# Tuning a minibinder against a Cryobacterium iron transporter protein

The target is the iron ABC transporter ATP-binding protein from Cryobacterium.

Target sequence: MTHSSTSSLATGRRLRAGLALSGATLALFALAGCAPAGDSGSTGTPSPSSSATGKPTATATATAEPTESATPSPAAEGTAVDKTCDSILTADDVYAINPNYSVDPDYAPTSDTAVTATTYNGVSCGWINQSSGEVIEVSLAMPNETLTNTLKDSALADGDIVPTYGTAPEVEGYFSKSASTAQVFTNGYWVAVASPGMAEPGDAERIVVSVLGNL

Starting binder sequence: SKKEIENELAAKKARKLVFKLYKEKDKKKQLEYIRQHEKLLKKLKGSKYEKKFKQLLKDMKEYRQ

Computed backbone of the complex, before any changes:
């Protein structure tokens, strides 16, 4: 390629895209309709006062759109991922990427891809730069075929194809400058790497390649 | 809808052609992938996929040069 098309890297409304549709991005986590806890206490019969104990899983909605539409979570449409964060990126991998990064002890998923991966029974992991406070999020899920194709369509709509994240066509890579997110699909896995410091596809390459090597 | 499903299938095939082209070293096969993409793009006319896959077609042709 003698030069890249700039249409996918066009400037424009990056700020807007990140904030565009607070009302439309309703990956919504319906929780309040908890029927069980509506009445009596949590005494050995019933109920559901457990909903008062701070919704164990409701915390997963911390970054979710609060607008409630009662749309069911798609968590049942993903195979559980049996990987730990240390196995996804080892300490040696993190050191080689940037010695300033270490496991973020306060990590909770914040990027759209990380939150979505957890709803598919996936895992989301965070490493924080001790100097800047910047977080790299890596998420891993195994969505079913229908969800995988939807994710690929969205990744292409929001970004560009990146042929160098792995061996094509078995590895399909995408990068979105506006979301500072790389996404890779291979062998049923969906890998996403999000960090506000990534401006170009190459910024994610070492992270992506390290993750793929550990699958 | 039936049309939406057809568009999704065509888009899936078209995405695969782009990855195949970037891997392919044989110029004749590259040309064949481009022609297959053009055929799929005709099916995608008027769909939400049209604009992006038009751009990908241009990128494929530039890469082959």
């Amino acid at each position: 390629m003698t030069h890249s098309s700039t249409s996918s890297l066009a400037t424009g409304r990056r700020l807007r895209a990140g904030l565009a549709l607070s009302g439309a991005t309703l990956a919504l986590f319906a929780l309040a309709g908890c029927a069980p806890a509506g009445d009596s206490g949590s005494t050995g019969t019933p109920s559901p006062s457990s909903s008062a104990t701070g919704k164990p899983t409701a915390t997963a909605t911390a970054t979710a759109e609060p607008t409630e539409s009662a749309t069911p979570s798609p968590a049942a449409e993903g195979t559980a991922v049996d990987k730990t964060c240390d196995s996804i990126l080892t300490a040696d991998d993190v050191y080689a990427i940037n010695p300033n990064y270490s496991v973020d002890p306060d990590y909770a998923p914040t990027s759209d891809t990380a939150v979505t991966a957890t709803t598919y029974n996936g895992v989301s992991c965070g490493w924080i730069n001790q100097s800047s406070g910047e977080v790299i999020e890596v998420s891993l899920a195994m969505p079913n075929e229908t969800l995988t194709n939807t994710l690929k369509d969205s990744a292409l709509a929001d970004g560009d194809i990146v042929p160098t994240y792995g061996t094509a066509p078995e590895v399909e890579g995408y990068f979105s400058k506006s979301a500072s997110t790389a996404q890779v699909f291979t062998n049923g896995y969906w890998v996403a790497v999000a960090s506000p410091g990534m401006a170009e596809p190459g910024d994610a390459e070492r992270i992506v390649v390290s993750v793929l090597g550990n699958l | 809808s039936k049309k939406e499903i057809e568009n999704e299938l065509a888009a899936k095939k078209a995405r695969k052609l782009v990855f195949k082209l970037y891997k392919e070293k044989d110029k004749k096969k590259q040309l064949e992938y481009i022609r297959q993409h053009e055929k799929l793009l005709k099916k995608l006319k008027g769909s939400k996929y049209e604009k992006k896959f038009k751009q990908l077609l241009k990128d494929m042709k530039e890469y082959r040069q």

All structures and binding outcomes described here are computed predictions, and none has been measured.

## Positions along helices 1 and 3

What happens when the binder takes two changes in helix 1, K12I and Y22R?

Prediction: The mutant is expected to be a weaker binder than the starting design, which remains the reference. Position 12 trades a positive charge for a branched hydrocarbon, and position 22 trades an aromatic ring for a positive charge. Neither design is placed reliably on the target, so contacts cannot explain the difference.

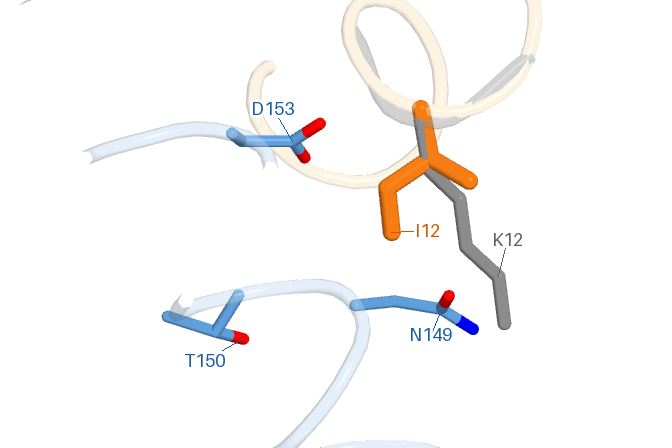
K12I is shown near target N149, T150 and D153, with the old side chain in gray, the new one in orange and target residues in blue. Throughout, dashed lines are the polar contacts of just the one model drawn; some don't hold up in repeat predictions, and the text doesn't count them.

How does helix 3 respond to F53V and L56Y?

Prediction: Computed affinity is lower, and both changes are dropped. Binder position 53 loses its ring to a small residue less suited to a helix, while position 56 gains a bulky ring with a hydroxyl. The binding geometry is uncertain before and after.

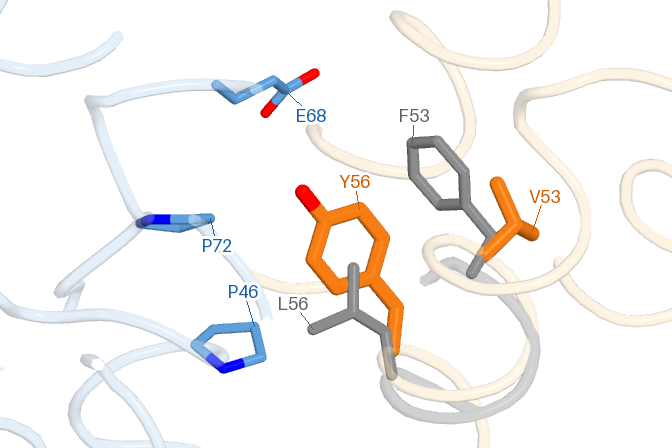
L56Y and F53V are shown with target P46, E68 and P72.

What if F19K in helix 1 is paired with K52L in helix 3?

Prediction: Modelled binding is weaker, so the reference stands. The pair effectively swaps a hydrophobic side chain and a positive charge between the two helices. Net charge is preserved, but there is no dependable complex to show which change matters.

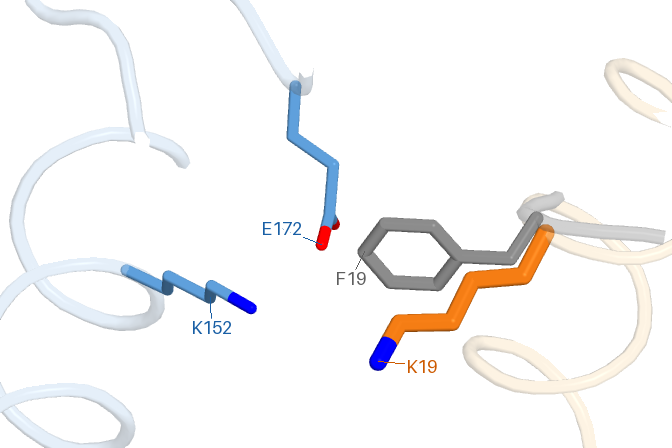
F19K is shown with target K152 and E172.

What do R15F in helix 1 and Y49H in helix 3 do together?

Prediction: They are expected to reduce affinity and are not kept. Phenylalanine cannot form the salt bridges available to arginine, and histidine offers a smaller, more polar ring than tyrosine. With the binder's placement unresolved, neither difference can be tied to a target residue.

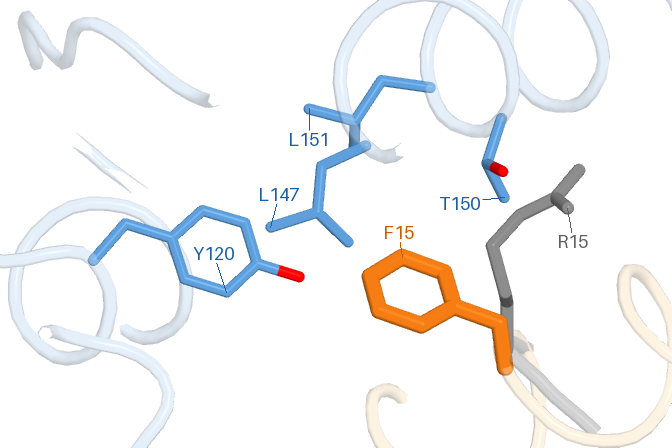
R15F is shown with target Y120, L147, T150 and L151.

Farther along helix 3, what is the effect of Q55S and E62M?

Prediction: Expected affinity is about the same, and the starting design stays as the reference. One change shortens a polar side chain, and the other replaces an acid with a flexible hydrophobic one. The binder still has no well-defined site, so this says little about either position.

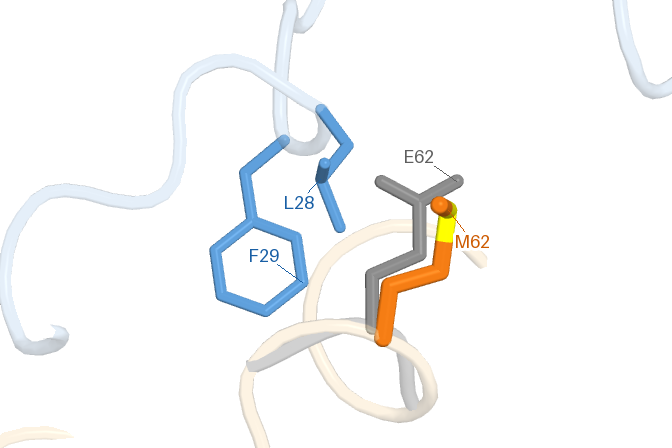
E62M is shown with target L28 and F29.

How does the binder fare with F19N and K52Y?

Prediction: This mutant is expected to bind more weakly and is set aside. Helix 1 exchanges a phenyl ring for a small polar amide, while helix 3 exchanges a charge for a ring. Both mutants altering positions 19 and 52 fall behind, which suggests that at least one original residue is useful, although no trustworthy contacts show why.

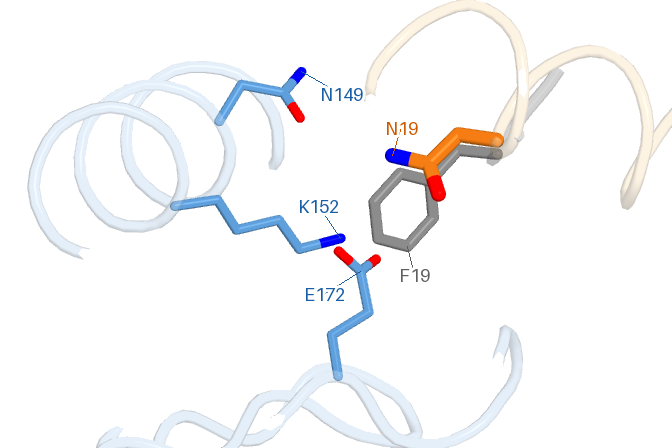
F19N is shown with target N149, K152 and E172.

What follows from combining E8M in helix 1 with Y49R in helix 3?

Prediction: Modelled binding is far stronger, and this mutant becomes the reference, carrying both changes forward. The binder now takes up a well-defined position. Its R49 forms a salt bridge with target D153, while its M8 only grazes target T150.

Removing an acid and adding a base makes the binder more positive, which plausibly suits a target surface bearing D153, D160 and E172. The salt bridge is the more visible gain, but neither change is tested alone, so the credit belongs to the pair.

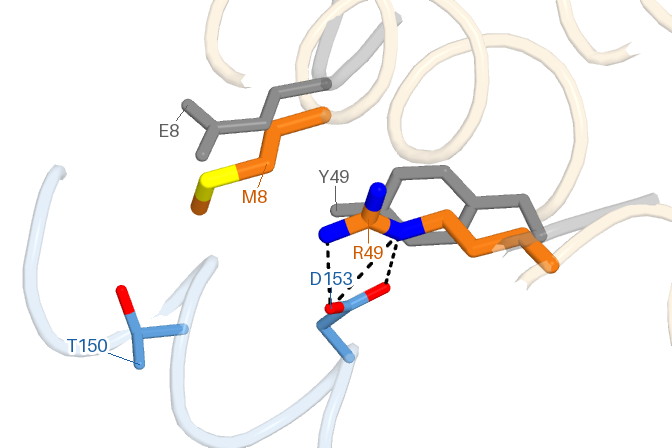
Y49R and E8M are shown with target T150 and D153.

## The middle of helix 1 and its neighbours

What happens when F19L and Y22I replace two rings in helix 1 with aliphatic side chains?

Prediction: Computed affinity is much lower, so the reference keeps both rings. Binder F19 lies against target I161, A168, P169, E172 and Y174, whereas L19 reaches only P169 and E172. Binder I22 still meets target P163, as Y22 does.

The binder also shifts. Its K16 loses a salt bridge with target E172 and a hydrogen bond to the backbone of target P169, and its K20 comes away from that proline. Hydrophobic character alone seems insufficient here, perhaps because a broad ring spans more of the surface.

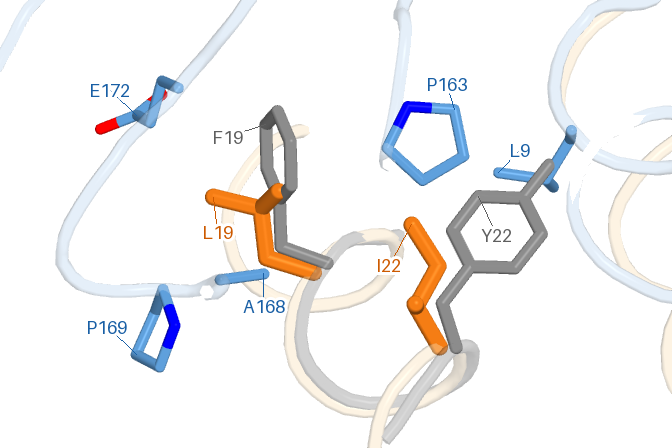
F19L and Y22I are shown with target L9, P163, A168, P169 and E172.

What about F19Y together with R49H?

Prediction: The pair is expected to reduce affinity sharply and is discarded. The binder no longer has a reliable placement. Histidine is shorter than arginine and mostly neutral, making it a poor substitute in the salt bridge with target D153. Tyrosine keeps the ring at position 19 but adds a hydroxyl that may be hard to accommodate against the target. Either change, or both, could account for the loss.

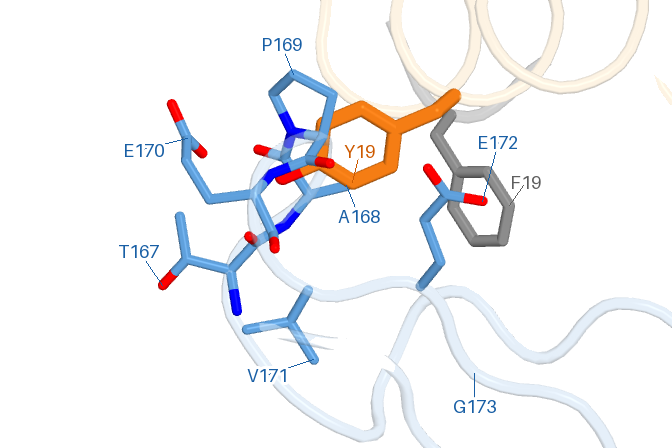
F19Y is shown with the target stretch from T167 to G173.

Earlier in helix 1, what do K12A and R15M do?

Prediction: The mutant is expected to be a far weaker binder, and the reference is unchanged. In the reference, binder K12 forms a salt bridge with target E145 and rests against target N149. Binder R15 pairs with target D153 and lies along target K152, L156 and Y174.

Alanine and methionine cannot supply these salt bridges, and the mutant's position on the target becomes uncertain. A reasonable inference is that positive charge on this face of helix 1 helps orient the binder.

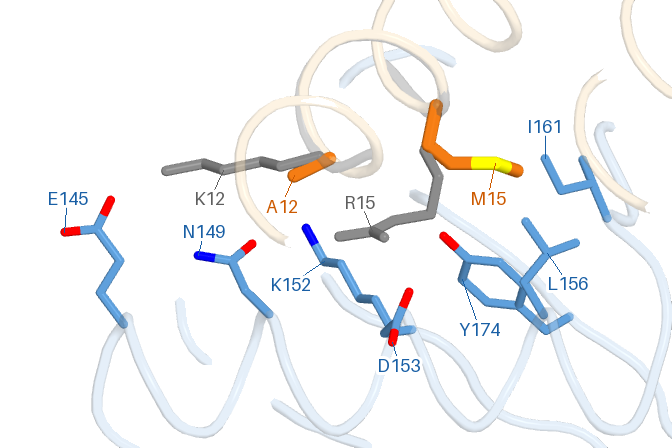
R15M and K12A are shown with target residues including E145, N149, D153, L156 and Y174.

How does the interface respond to a tryptophan in each of helices 1 and 3, through Y22W and L56W?

Prediction: Modelled binding is much weaker, and neither change is retained. Binder W22 keeps the contact with target P163 and adds target T164. Binder L56 sits against target L156 and I161, but W56 leaves this hydrophobic patch and touches target L21 instead.

Elsewhere, binder R15 gains a hydrogen bond to target N149, while binder K16 loses its hydrogen bond to target P169 and binder K23 its salt bridge with target E170. The extra bulk may disturb the fit, so new contacts need not mean a better interface.

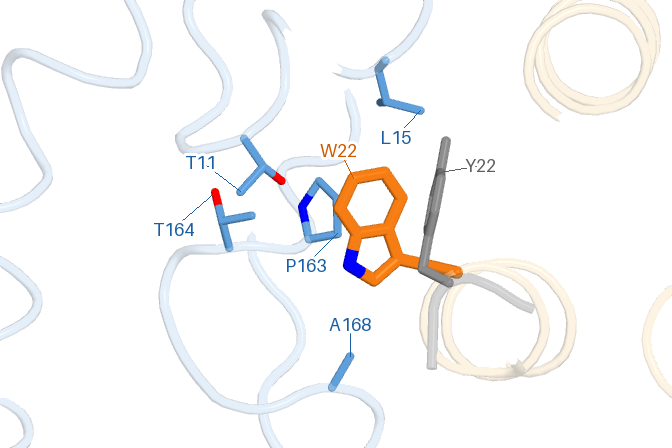
Y22W is shown with target T11, L15, P163, T164 and A168.

## Helix 1 across the target's helix and loops

What is the result of K12R combined with K23G?

Prediction: These changes are expected to enhance affinity, and the mutant becomes the reference, with M8 and R49 still in place. Binder R12 stays against target N149 but forms its salt bridge with target D153 instead of E145. Binder G23 merely brushes target A168 and P169, giving up lysine's packing there and its salt bridge with target E170.

As the binder shifts, its Y22 reaches target I161 and its K52 hydrogen-bonds to the backbone of target L156. There are apparent costs too: binder K16 loses its links to target P169 and E172, binder F19 leaves target A168, and binder R15 approaches the like charge of target K152. The new seating may outweigh these losses, though the contribution of each change is unknown.

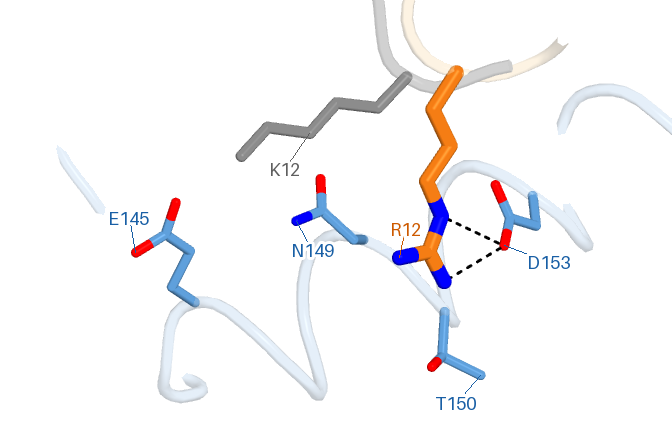
K12R is shown with target E145, N149, T150 and D153.

What happens with R15K and G23P?

Prediction: Expected affinity is far lower, so the reference holds. Binder R15 bridges to target D153 and E172 and lies against target K152, L156 and Y174. The mutant docks differently, with neither K15 nor P23 in consistent contact with the target.

Lysine preserves the charge but lacks arginine's flat guanidinium group, which can engage several partners. Proline lacks a backbone NH and may distort the end of helix 1. Either effect could unseat the binder.

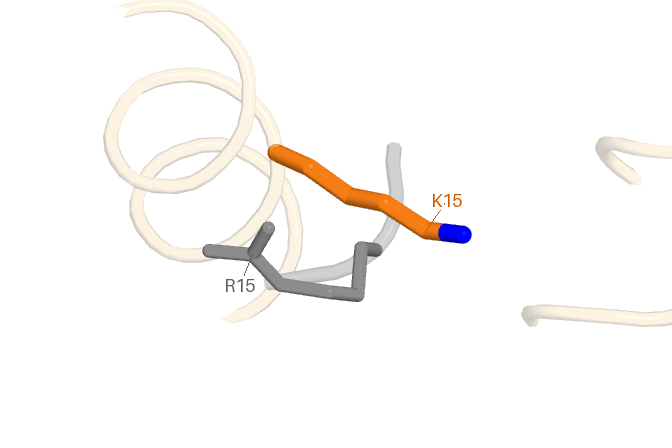
R15K is shown with no target residue near enough to be drawn.

How do R12Y and F19V compare with the reference?

Prediction: Computed binding is much weaker, and both changes are dropped. Binder Y12 still touches target N149 but loses the packing and salt bridge with target D153. Binder V19 retains target P169 and E172 while losing I161 and Y174, and the binder shifts. Leucine at position 19 loses those same partners, suggesting that smaller aliphatic residues cannot span this patch, although the missing charge may matter as well.

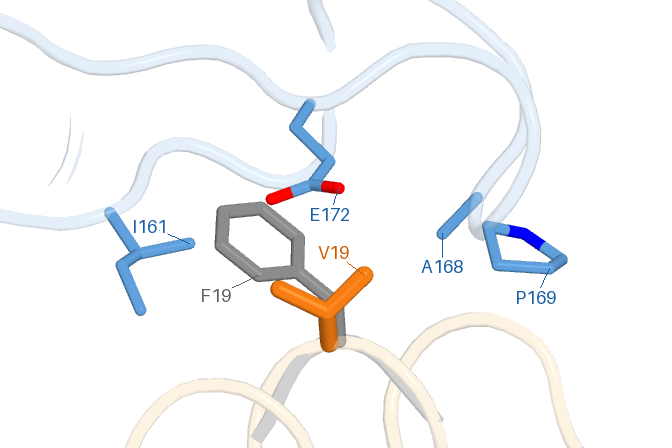
F19V is shown with target I161, A168, P169 and E172.

What if adjacent residues in helix 1 change, as F19W and K20L?

Prediction: Modelled affinity is essentially unchanged, so the reference is retained. Binder W19 keeps phenylalanine's partners, adds target P163, A168 and G173, and hydrogen-bonds to target E172 and Y174. Binder L20 settles against target P169, which K20 only skims.

Meanwhile, binder R15 loses contact with target Y174, and binder L56 with target I161. The site appears to have room for a larger ring, but the gains and losses may cancel.

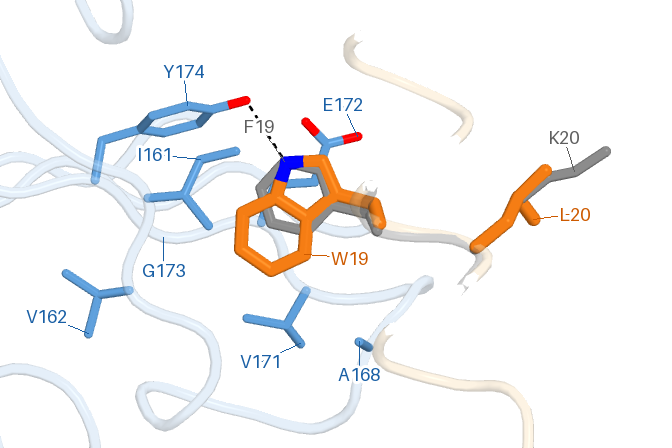
F19W and K20L are shown with target residues including I161, A168, E172, G173 and Y174.

## The interface as a whole

The best design overall carries E8M, K12R, K23G and Y49R, and its predicted binding is far stronger than that of the starting design.

Final binder sequence: SKKEIENMLAARKARKLVFKLYGEKDKKKQLEYIRQHEKLLKKLKGSKREKKFKQLLKDMKEYRQ

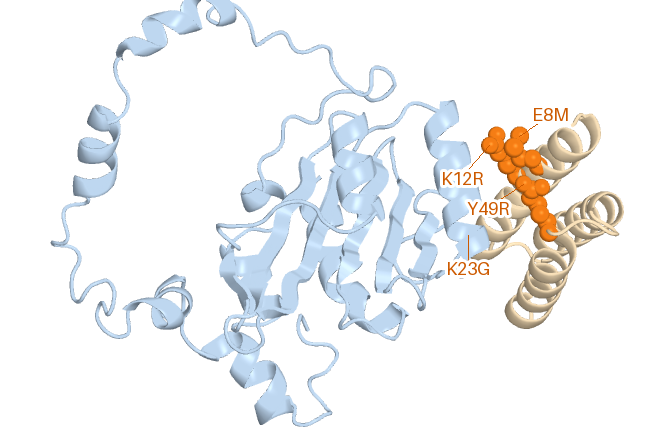
The final complex is shown with the target in pale blue, the binder in pale orange and the side chains that differ from the start as orange spheres.

The predictions favor positive side chains facing the target's acids. Binder R12 and R15 both pair with target D153, and R15 also reaches target E172. Binder K52 pairs with target D160 and hydrogen-bonds to the backbone of target L156 and G159. Binder M8, R49 and G23 arrive in favorable pairs of changes, though none is a main contact in the final complex.

Beside these charges, the predictions favor a fitted hydrophobic surface. Binder position 19 suits phenylalanine, or tryptophan alongside L20, spanning target I161, P169, E172 and Y174. The aromatic binder Y22 covers target I161 and P163, while binder V18, F53 and L56 together cover target L156 and I161.

The predictions disfavor removing the charges at binder positions 12, 15 and 49, shrinking the rings at 19 and 22, and placing tryptophan at both 22 and 56. They also argue against F19Y with R49H, and R15K with G23P. Because every mutant carries two changes, these cautions apply most firmly to the combinations tried.